The surface this nanobody covers on the LppA-like lipoprotein is mostly the face of one helix, along with part of a second helix and some neighbouring loops. It presents a mixture of charged, polar and nonpolar side chains. Every structure and binding outcome here comes from computational prediction, and none is measured.

Target sequence: MSTPGPNDPLPVKARQDAQDWAQHMTEYMAQTAGVTLDPGSVEPFFSDCVGKHDEVREDGRYKLSYAVYSSAAREQHPEAVRKIRTMLEQQGFKIDGYREDIDGKVDTILDASQASSRYLVTVETTKGGLLAFSVRTPCLMPPTPTGAPH

Starting nanobody: QVQLVESGGGLVQAGGSLRLSCTASGRTPGIIAVAWFRQAPGKERDRVSAIYWSSGRTWYHDSVKGRFTISRDNAKNTVYLQMNSLKPEDTAVYYCAALDLSKGDDEEHYQYWGQGTQVTVSS

Folding the sequences together gives this model.
Amino acid sequence: MSTPGPNDPLPVKARQDAQDWAQHMTEYMAQTAGVTLDPGSVEPFFSDCVGKHDEVREDGRYKLSYAVYSSAAREQHPEAVRKIRTMLEQQGFKIDGYREDIDGKVDTILDASQASSRYLVTVETTKGGLLAFSVRTPCLMPPTPTGAPH
Amino acid sequence: QVQLVESGGGLVQAGGSLRLSCTASGRTPGIIAVAWFRQAPGKERDRVSAIYWSSGRTWYHDSVKGRFTISRDNAKNTVYLQMNSLKPEDTAVYYCAALDLSKGDDEEHYQYWGQGTQVTVSS
Repeated sequence: MSTPGPNDPLPVKARQDAQDWAQHMTEYMAQTAGVTLDPGSVEPFFSDCVGKHDEVREDGRYKLSYAVYSSAAREQHPEAVRKIRTMLEQQGFKIDGYREDIDGKVDTILDASQASSRYLVTVETTKGGLLAFSVRTPCLMPPTPTGAPH
Repeated sequence: QVQLVESGGGLVQAGGSLRLSCTASGRTPGIIAVAWFRQAPGKERDRVSAIYWSSGRTWYHDSVKGRFTISRDNAKNTVYLQMNSLKPEDTAVYYCAALDLSKGDDEEHYQYWGQGTQVTVSS
């Protein structure tokens, strides 16, 4: 275990562990909202960490973008997002953005972040009327592949 | 906020089997993973096995792979460690621990711990 500081190296997380976290988080949000996720809609995407000058390191660092969808009716989205917001606040997330539908003409959106990890969580109404749940990680380093865990 | 209770330890002959149980109560939806650790006298606490709650993905320390099996029963909020082909070097206090969502993701910090259950394997 290490305590983060301003000069700490990138957080270490195996790709599969980051994906497990995202899966758990999206399922927890859906359970809180009382909506069902479509397991066939899961979209994990690992990408390179691009620096401000488009540089890419070849040391295995990555970002994860993970999404999954629910076909819950659009009329349910404002209440779903309200329940999720309350749960995220209880879990210590900072709410970074929040909008509810107005008369069914404004898509819902909830953006939140976890300060300790810098993970971003979004719940939003899509153009097609689905409710999207997503997790985005900051740049992460995979663990050293040759070492045995202790 | 989460409480873990282990059971199932005891004395067993080498080659025998035990099943440990870890039951969680309280705010369990925040639990991402459950692990078993063990600590023998004079040694550091080592992670033996883990299971991720949502994915079901498992991990085993090389010293127990093929002999121990971790599993879960979601209806009972219980994780099991089936220990087969036990050896005297498996003798230790076994602890159940839970990784909590609120700790973030930049390291495996198990925040909640059971009180431990003794496993003694006689030769």

Numbering runs sequentially along each chain rather than by an antibody scheme. Edits always name binder positions, and the residues they contact belong to the target. Each mutant is compared with the baseline, the best design so far.

Q: We begin with S54L and G104H. In CDR2, Ser54 hydrogen-bonds to the target's Gln23, His24 and Glu27; in CDR3, Gly104 grazes Trp21 and a nearby loop. Which better describes the predicted mutant: a stronger binder than the baseline, or a weaker one?

A: A much weaker one. No reliable bound arrangement emerges, so contacts cannot tell us which edit is responsible.

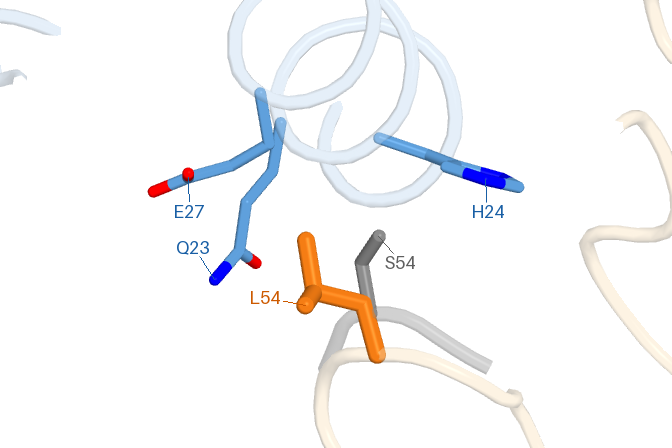
S54L beside target Gln23, His24 and Glu27, with the old side chain gray, the new one orange and target residues blue. Throughout, dashed lines are the polar contacts of just the one model drawn; the text follows the consensus of the predictions, so the two can differ.

Q: Take S102Y and D106W, both in CDR3. Ser102 brushes the target's Gln91 and Gln114, while Asp106 has no lasting contact. Does predicted binding survive intact?

A: No, it weakens sharply, and the nanobody's placement becomes uncertain. Both edits add bulk, but the cause remains unresolved.

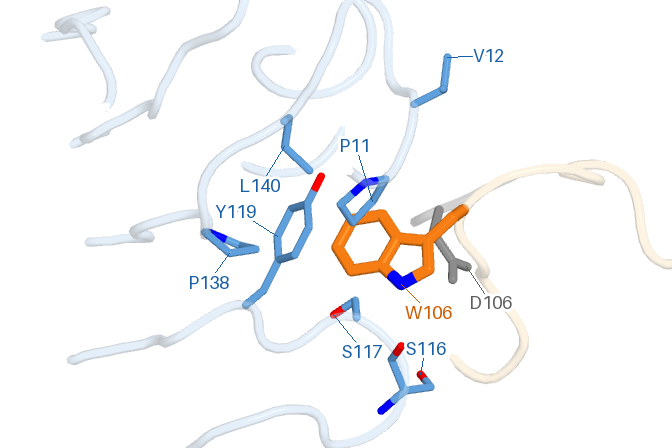
D106W with target residues including Pro11, Val12, Ser117 and Tyr119.

Q: Next come I32K and S54T. Ile32, in CDR1, rests against the target's Trp21 and His24, and Ser54 bonds to Gln23, His24 and Glu27. Is modelled binding better afterwards, or not?

A: Not. It's far worse, with no dependable complex. Putting a charge where a hydrocarbon meets aromatic rings may be costly, though threonine could contribute too.

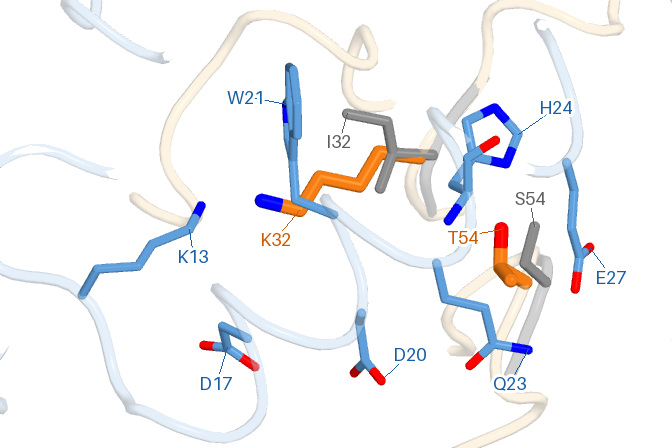
S54T and I32K laid onto the baseline's pose, near target Trp21, Gln23, His24 and Glu27.

Q: Consider Y52W and L101N. Tyr52, in CDR2, hydrogen-bonds to the target's Asp17 and touches Asp20; Leu101, in CDR3, nestles among Trp21, Met25, Tyr28 and Gln91. Should we expect a stronger binder or a weaker one?

A: A far weaker one, which cannot be placed with confidence. Polar asparagine plausibly suits that largely nonpolar patch poorly, but its effect is entangled with the tryptophan's.

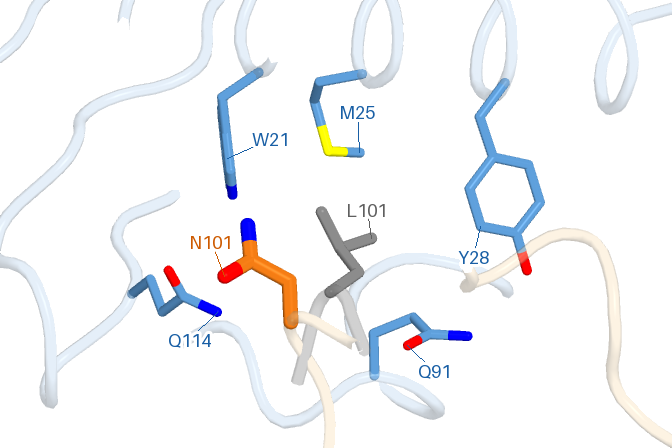
L101N laid onto the baseline's pose, among target Trp21, Met25, Tyr28, Gln91 and Gln114.

Q: Now try I32L and S102F. Ile32 lies against the target's Trp21 and His24, and Ser102 only skims Gln91 and Gln114. Does computed binding come through intact?

A: Yes, and it improves greatly. Leu32 keeps the same partners, while Phe102 reaches Met25, Tyr28, Met87, Gln91 and Phe93 and makes a backbone hydrogen bond to Gln114. Filling this hydrophobic patch between helices is the likely benefit, although neither edit is tested alone. Both enter the baseline.

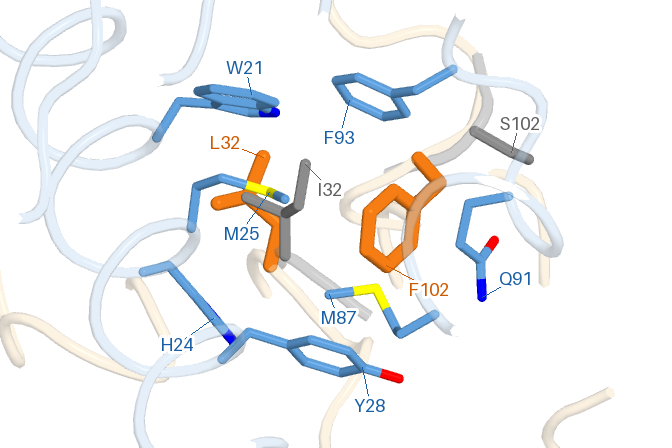
S102F and I32L with target Trp21, His24, Met25, Tyr28, Met87 and Phe93.

Q: Y52R and S54G both alter CDR2. Tyr52 hydrogen-bonds to the target's Asp17 and touches Asp20; Ser54 now bonds to Gln23 and Glu27 and leans on His24. Is predicted binding better, or not?

A: Not. It's worse. Arg52 forms a salt bridge with Asp17, but binder Arg57 loses its bridge to Asp20, and Gly54 hardly reaches the helix. The mutant seems to trade one ion pair for another while giving up contact at 54.

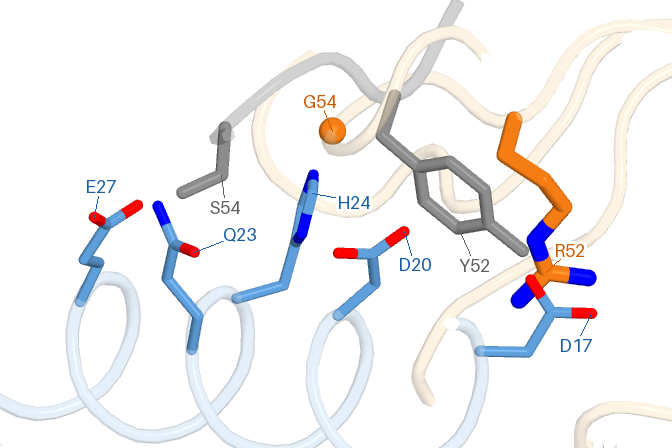
Y52R and S54G with target Asp17, Asp20, Gln23, His24 and Glu27.

Q: What about W53R and G104F? Trp53, in CDR2, touches the target's His24, and Gly104 has no steady partner. Is the modelled binder stronger than the baseline, or weaker?

A: Stronger. Arg53 still touches His24, while Phe104 settles against Lys13, Trp21 and Tyr119, with a backbone hydrogen bond to Ser116. The ring probably covers nonpolar surface that glycine leaves exposed, though Arg53 may share the credit. Both edits carry forward.

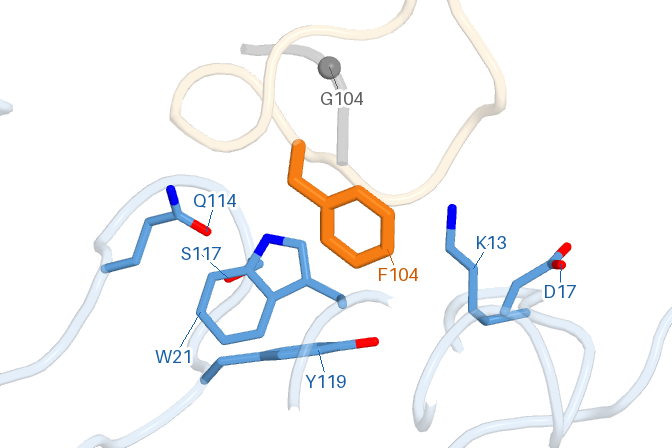
G104F with target residues including Lys13, Trp21 and Tyr119.

Q: G30M and L32Q change CDR1, where Gly30 grazes the target's Tyr28 and Leu32 sits against Trp21 and His24. Does predicted binding survive them intact?

A: No, it weakens. Met30 gains contact with Tyr28, but Gln32 keeps only Trp21, and binder Phe102 loses its backbone bond to Gln114. Together with the lysine mutant, this suggests that position 32 prefers a nonpolar side chain.

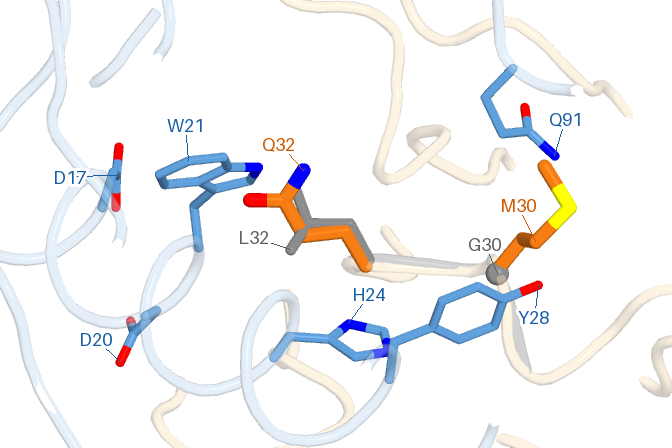
L32Q and G30M with target residues including Trp21, His24 and Tyr28.

Q: Turn to L101P and F102V. Leu101 contacts the target's Trp21, His24, Met25 and Tyr28, with a backbone bond to Trp21; Phe102 occupies the patch between helices. Is computed binding better, or not?

A: Not. It's much worse, and no trustworthy placement emerges. Proline restricts the backbone and lacks an amide hydrogen, while valine has far less reach than phenylalanine. Either could unseat CDR3.

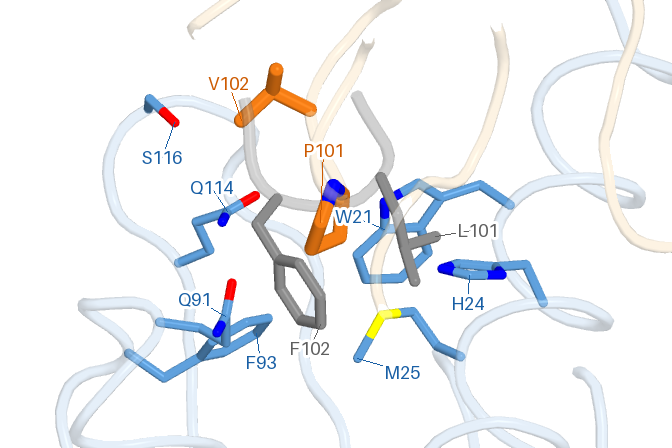
L101P and F102V near target Trp21, His24, Met25, Gln91 and Phe93.

Q: Suppose we make F102I and F104L. Phe102 touches the target's Met25, Tyr28, Met87, Gln91 and Phe93, and Phe104 touches Lys13, Trp21 and Tyr119. Which is predicted, a stronger binder or a weaker one?

A: A weaker one. Ile102 no longer reaches Tyr28 or Met87, and Leu104 merely brushes Lys13 and Trp21. Hydrophobicity alone appears insufficient; the size and flat shape of a ring may matter at one or both sites.

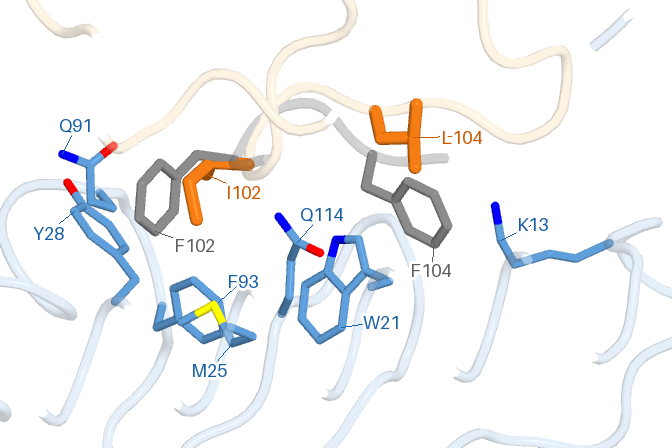
F102I and F104L with target Lys13, Trp21, Met25, Tyr28, Gln91 and Phe93.

Q: L32I and L101I exchange leucines for their isomer. Both leucines contact the target's Trp21 and His24, and Leu101 also reaches Met25 and Tyr28. Does modelled binding stay intact?

A: No, it weakens greatly. Ile32 loses Trp21, and Ile101 loses Tyr28 while its backbone bond switches from Trp21 to Gln114. Branching closer to the backbone probably fits this helix face less well, even at equal volume.

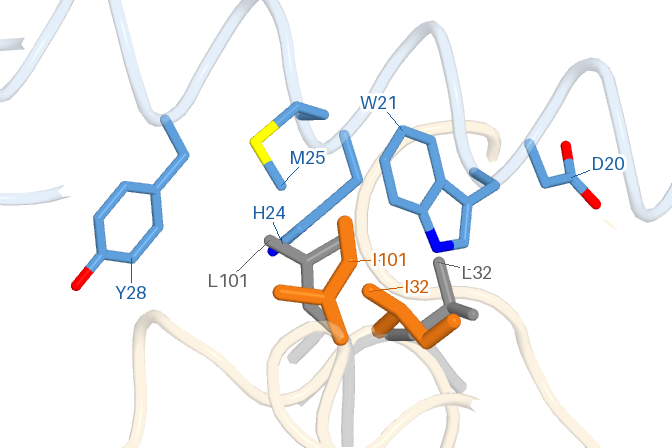
L101I and L32I with target Asp20, Trp21, His24, Met25 and Tyr28.

Q: Here are P29G and G30F, in CDR1. Pro29 lies against the target's Tyr28 and makes a backbone bond to His24; Gly30 scarcely meets Tyr28. Is predicted binding better, or not?

A: Not better; it's about the same, so the baseline stays. Gly29 keeps the backbone bond but loses Tyr28, while Phe30 contacts Tyr28 and Gln91. The gains and losses may simply cancel.

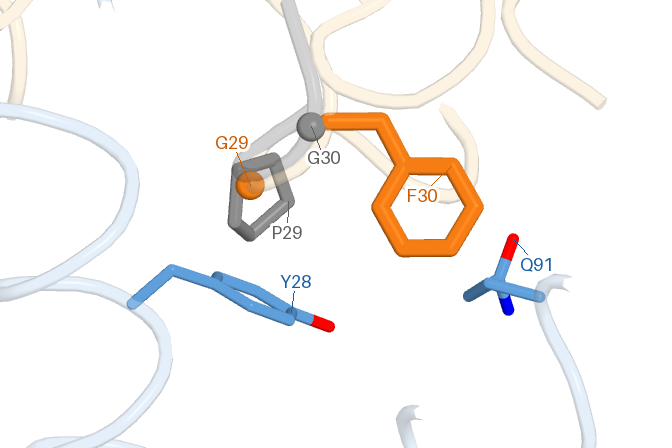
P29G and G30F beside target Tyr28 and Gln91.

Q: Take S54P and R57L, in CDR2. Ser54 bonds to the target's Gln23 and Glu27; Arg57 touches Gln16 and forms salt bridges with Asp17 and Asp20. Is the computed binder stronger or weaker?

A: Far weaker, without a credible bound arrangement. Leucine cannot pair with the aspartates, and proline may distort the loop, so either edit could explain it.

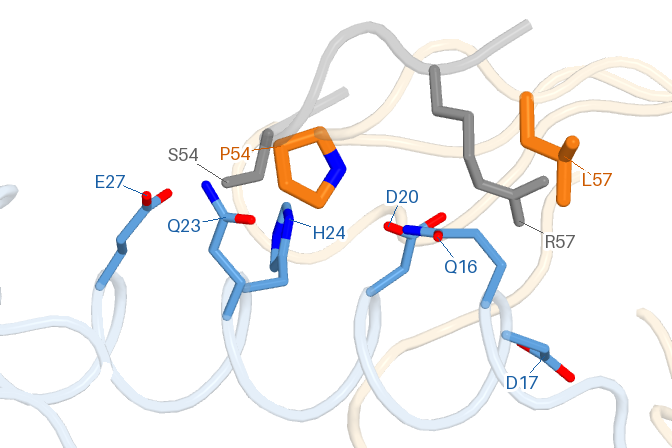
S54P and R57L with target Gln16, Asp17, Asp20, Gln23, His24 and Glu27.

Q: F102S and F104G restore two starting residues. Phe102 sits in the patch around the target's Met25 and Phe93, and Phe104 against Lys13, Trp21 and Tyr119. Does predicted binding survive intact?

A: No, it falls steeply. Ser102 and Gly104 make only glancing contact, and the nanobody shifts on the target. Since Leu32 and Arg53 remain in the binder, this isolates the two phenylalanines as a pair, and they probably act as anchors.

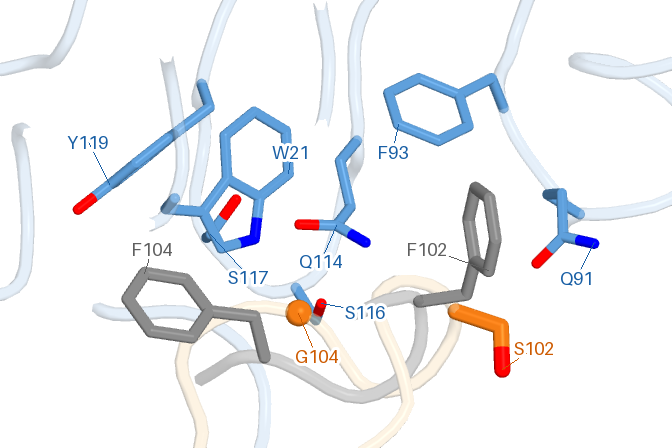
F102S and F104G with target residues including Trp21, Gln91, Phe93 and Tyr119.

Q: Consider R53S and S54D. Arg53 and Ser54 both touch the target's His24, and Ser54 bonds to Gln23 and Glu27. Is modelled binding better, or not?

A: Not. It's far worse. Ser53 hardly reaches His24, yet Asp54 contacts Gln23 and hydrogen-bonds to His24, so contacts alone do not explain the drop. Removing a positive charge and adding a negative one near the target's Asp20 and Glu27 may be unfavorable.

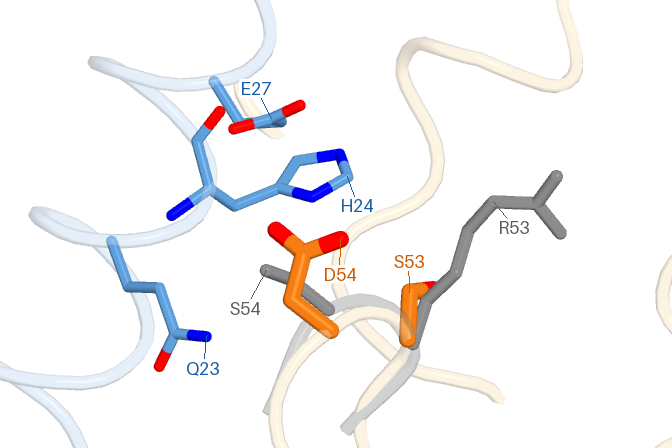
S54D and R53S beside target Gln23, His24 and Glu27.

Q: Now make G30I and S54I. Gly30 grazes the target's Tyr28, while Ser54 touches His24 and bonds to Gln23 and Glu27. Which describes the prediction: a stronger binder, or a weaker one?

A: A stronger binder. Ile30 rests on Tyr28, and Ile54 lies against Gln23 and His24 without serine's hydrogen bonds. Binder Phe104 also gains contact with Asp17 and Ala18. Added nonpolar contact apparently outweighs the lost bonds, though we cannot apportion the gain. Both edits join the baseline.

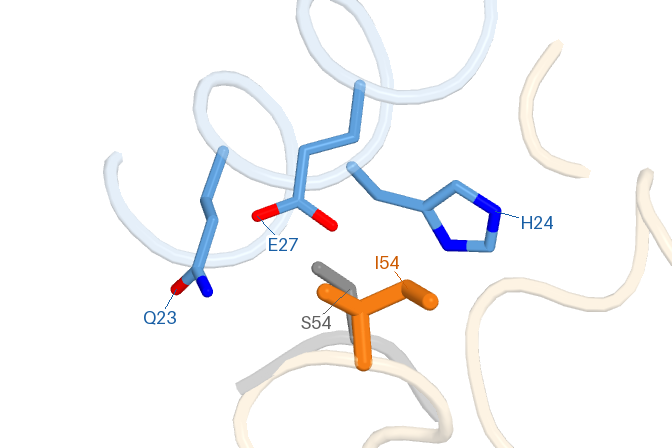
S54I beside target Gln23, His24 and Glu27.

Q: Try Y52W with L101F. Tyr52 hydrogen-bonds to the target's Asp17 and touches Asp20, and Leu101 contacts His24, Met25 and Tyr28. Does computed binding hold up?

A: No, it weakens severely. Trp52 loses Asp17. Phe101 keeps leucine's partners and rests on Trp21 too, but binder Phe102 loses Met25. The missing hydrogen bond, crowding within CDR3, or both may be responsible.

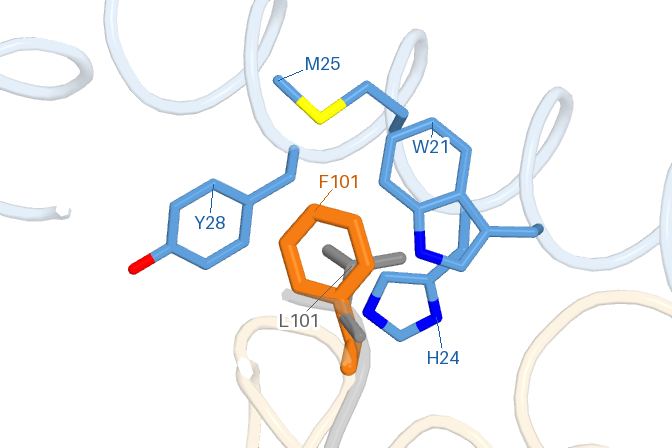
L101F among target Trp21, His24, Met25 and Tyr28.

Q: What of R57S and F102I? Arg57 bridges to the target's Asp17 and Asp20, and Phe102 spans Met25, Tyr28, Met87, Gln91 and Phe93. Is predicted binding better, or not?

A: Not. It's much worse. Ser57 offers just a hydrogen bond to Asp20, and Ile102 loses Tyr28, Met87 and Phe93. Lost charge pairing probably compounds the poorer filling of the patch.

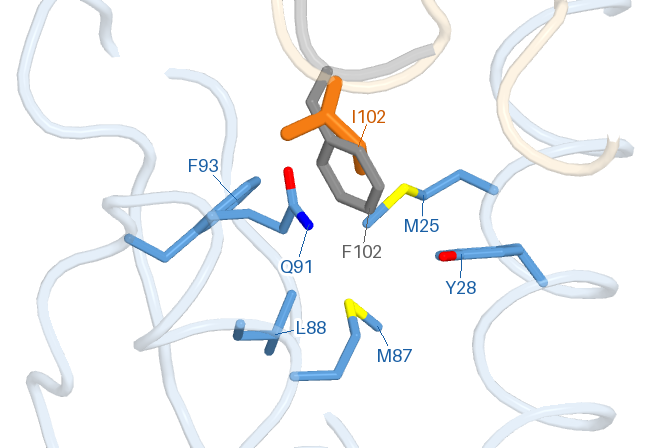
F102I with target Met25, Tyr28, Met87, Leu88, Gln91 and Phe93.

The best design overall carries G30I, I32L, W53R, S54I, S102F and G104F. It is predicted to bind far better than the starting nanobody, and its interface is modelled with confidence.

Final sequence: QVQLVESGGGLVQAGGSLRLSCTASGRTPIILAVAWFRQAPGKERDRVSAIYRISGRTWYHDSVKGRFTISRDNAKNTVYLQMNSLKPEDTAVYYCAALDLFKFDDEEHYQYWGQGTQVTVSS

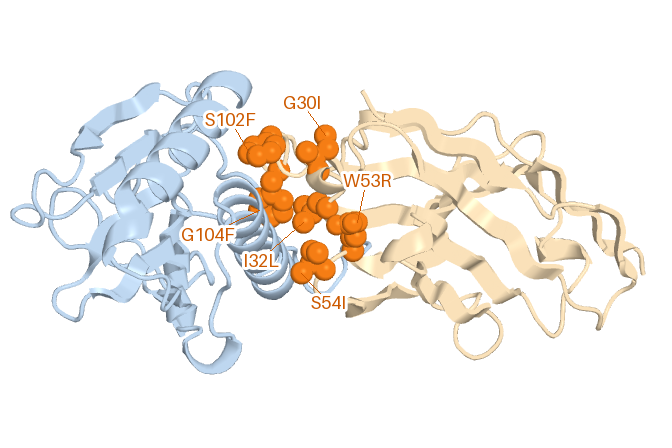
The whole final complex, with the target pale blue, the binder pale orange and side chains that differ from the start as orange spheres.

So what does this target want from a binder? The predictions favor a hydrophobic centre built from CDR3: phenylalanine at 102 for the patch around the target's Met25, Met87 and Phe93, phenylalanine at 104 against Lys13, Trp21 and Tyr119, and leucine at 101 along the helix. Beside these they favor leucine at 32 against Trp21 and His24, and isoleucines at 30 and 54, the former meeting Tyr28 and the latter Gln23 and His24. The target's acidic Asp17 and Asp20 appear best served by the binder's hydrogen-bonding Tyr52 and Ser55 and its positively charged Arg57.

The predictions disfavor shrinking the two phenylalanines, placing polar residues at 32, replacing Leu101, Tyr52 or Arg57, and making CDR2 more negative. Because the edits come in pairs, each single-position preference remains an inference. The pattern they favor is closely fitted nonpolar contact, bordered by hydrogen bonds and positive charge facing the aspartates.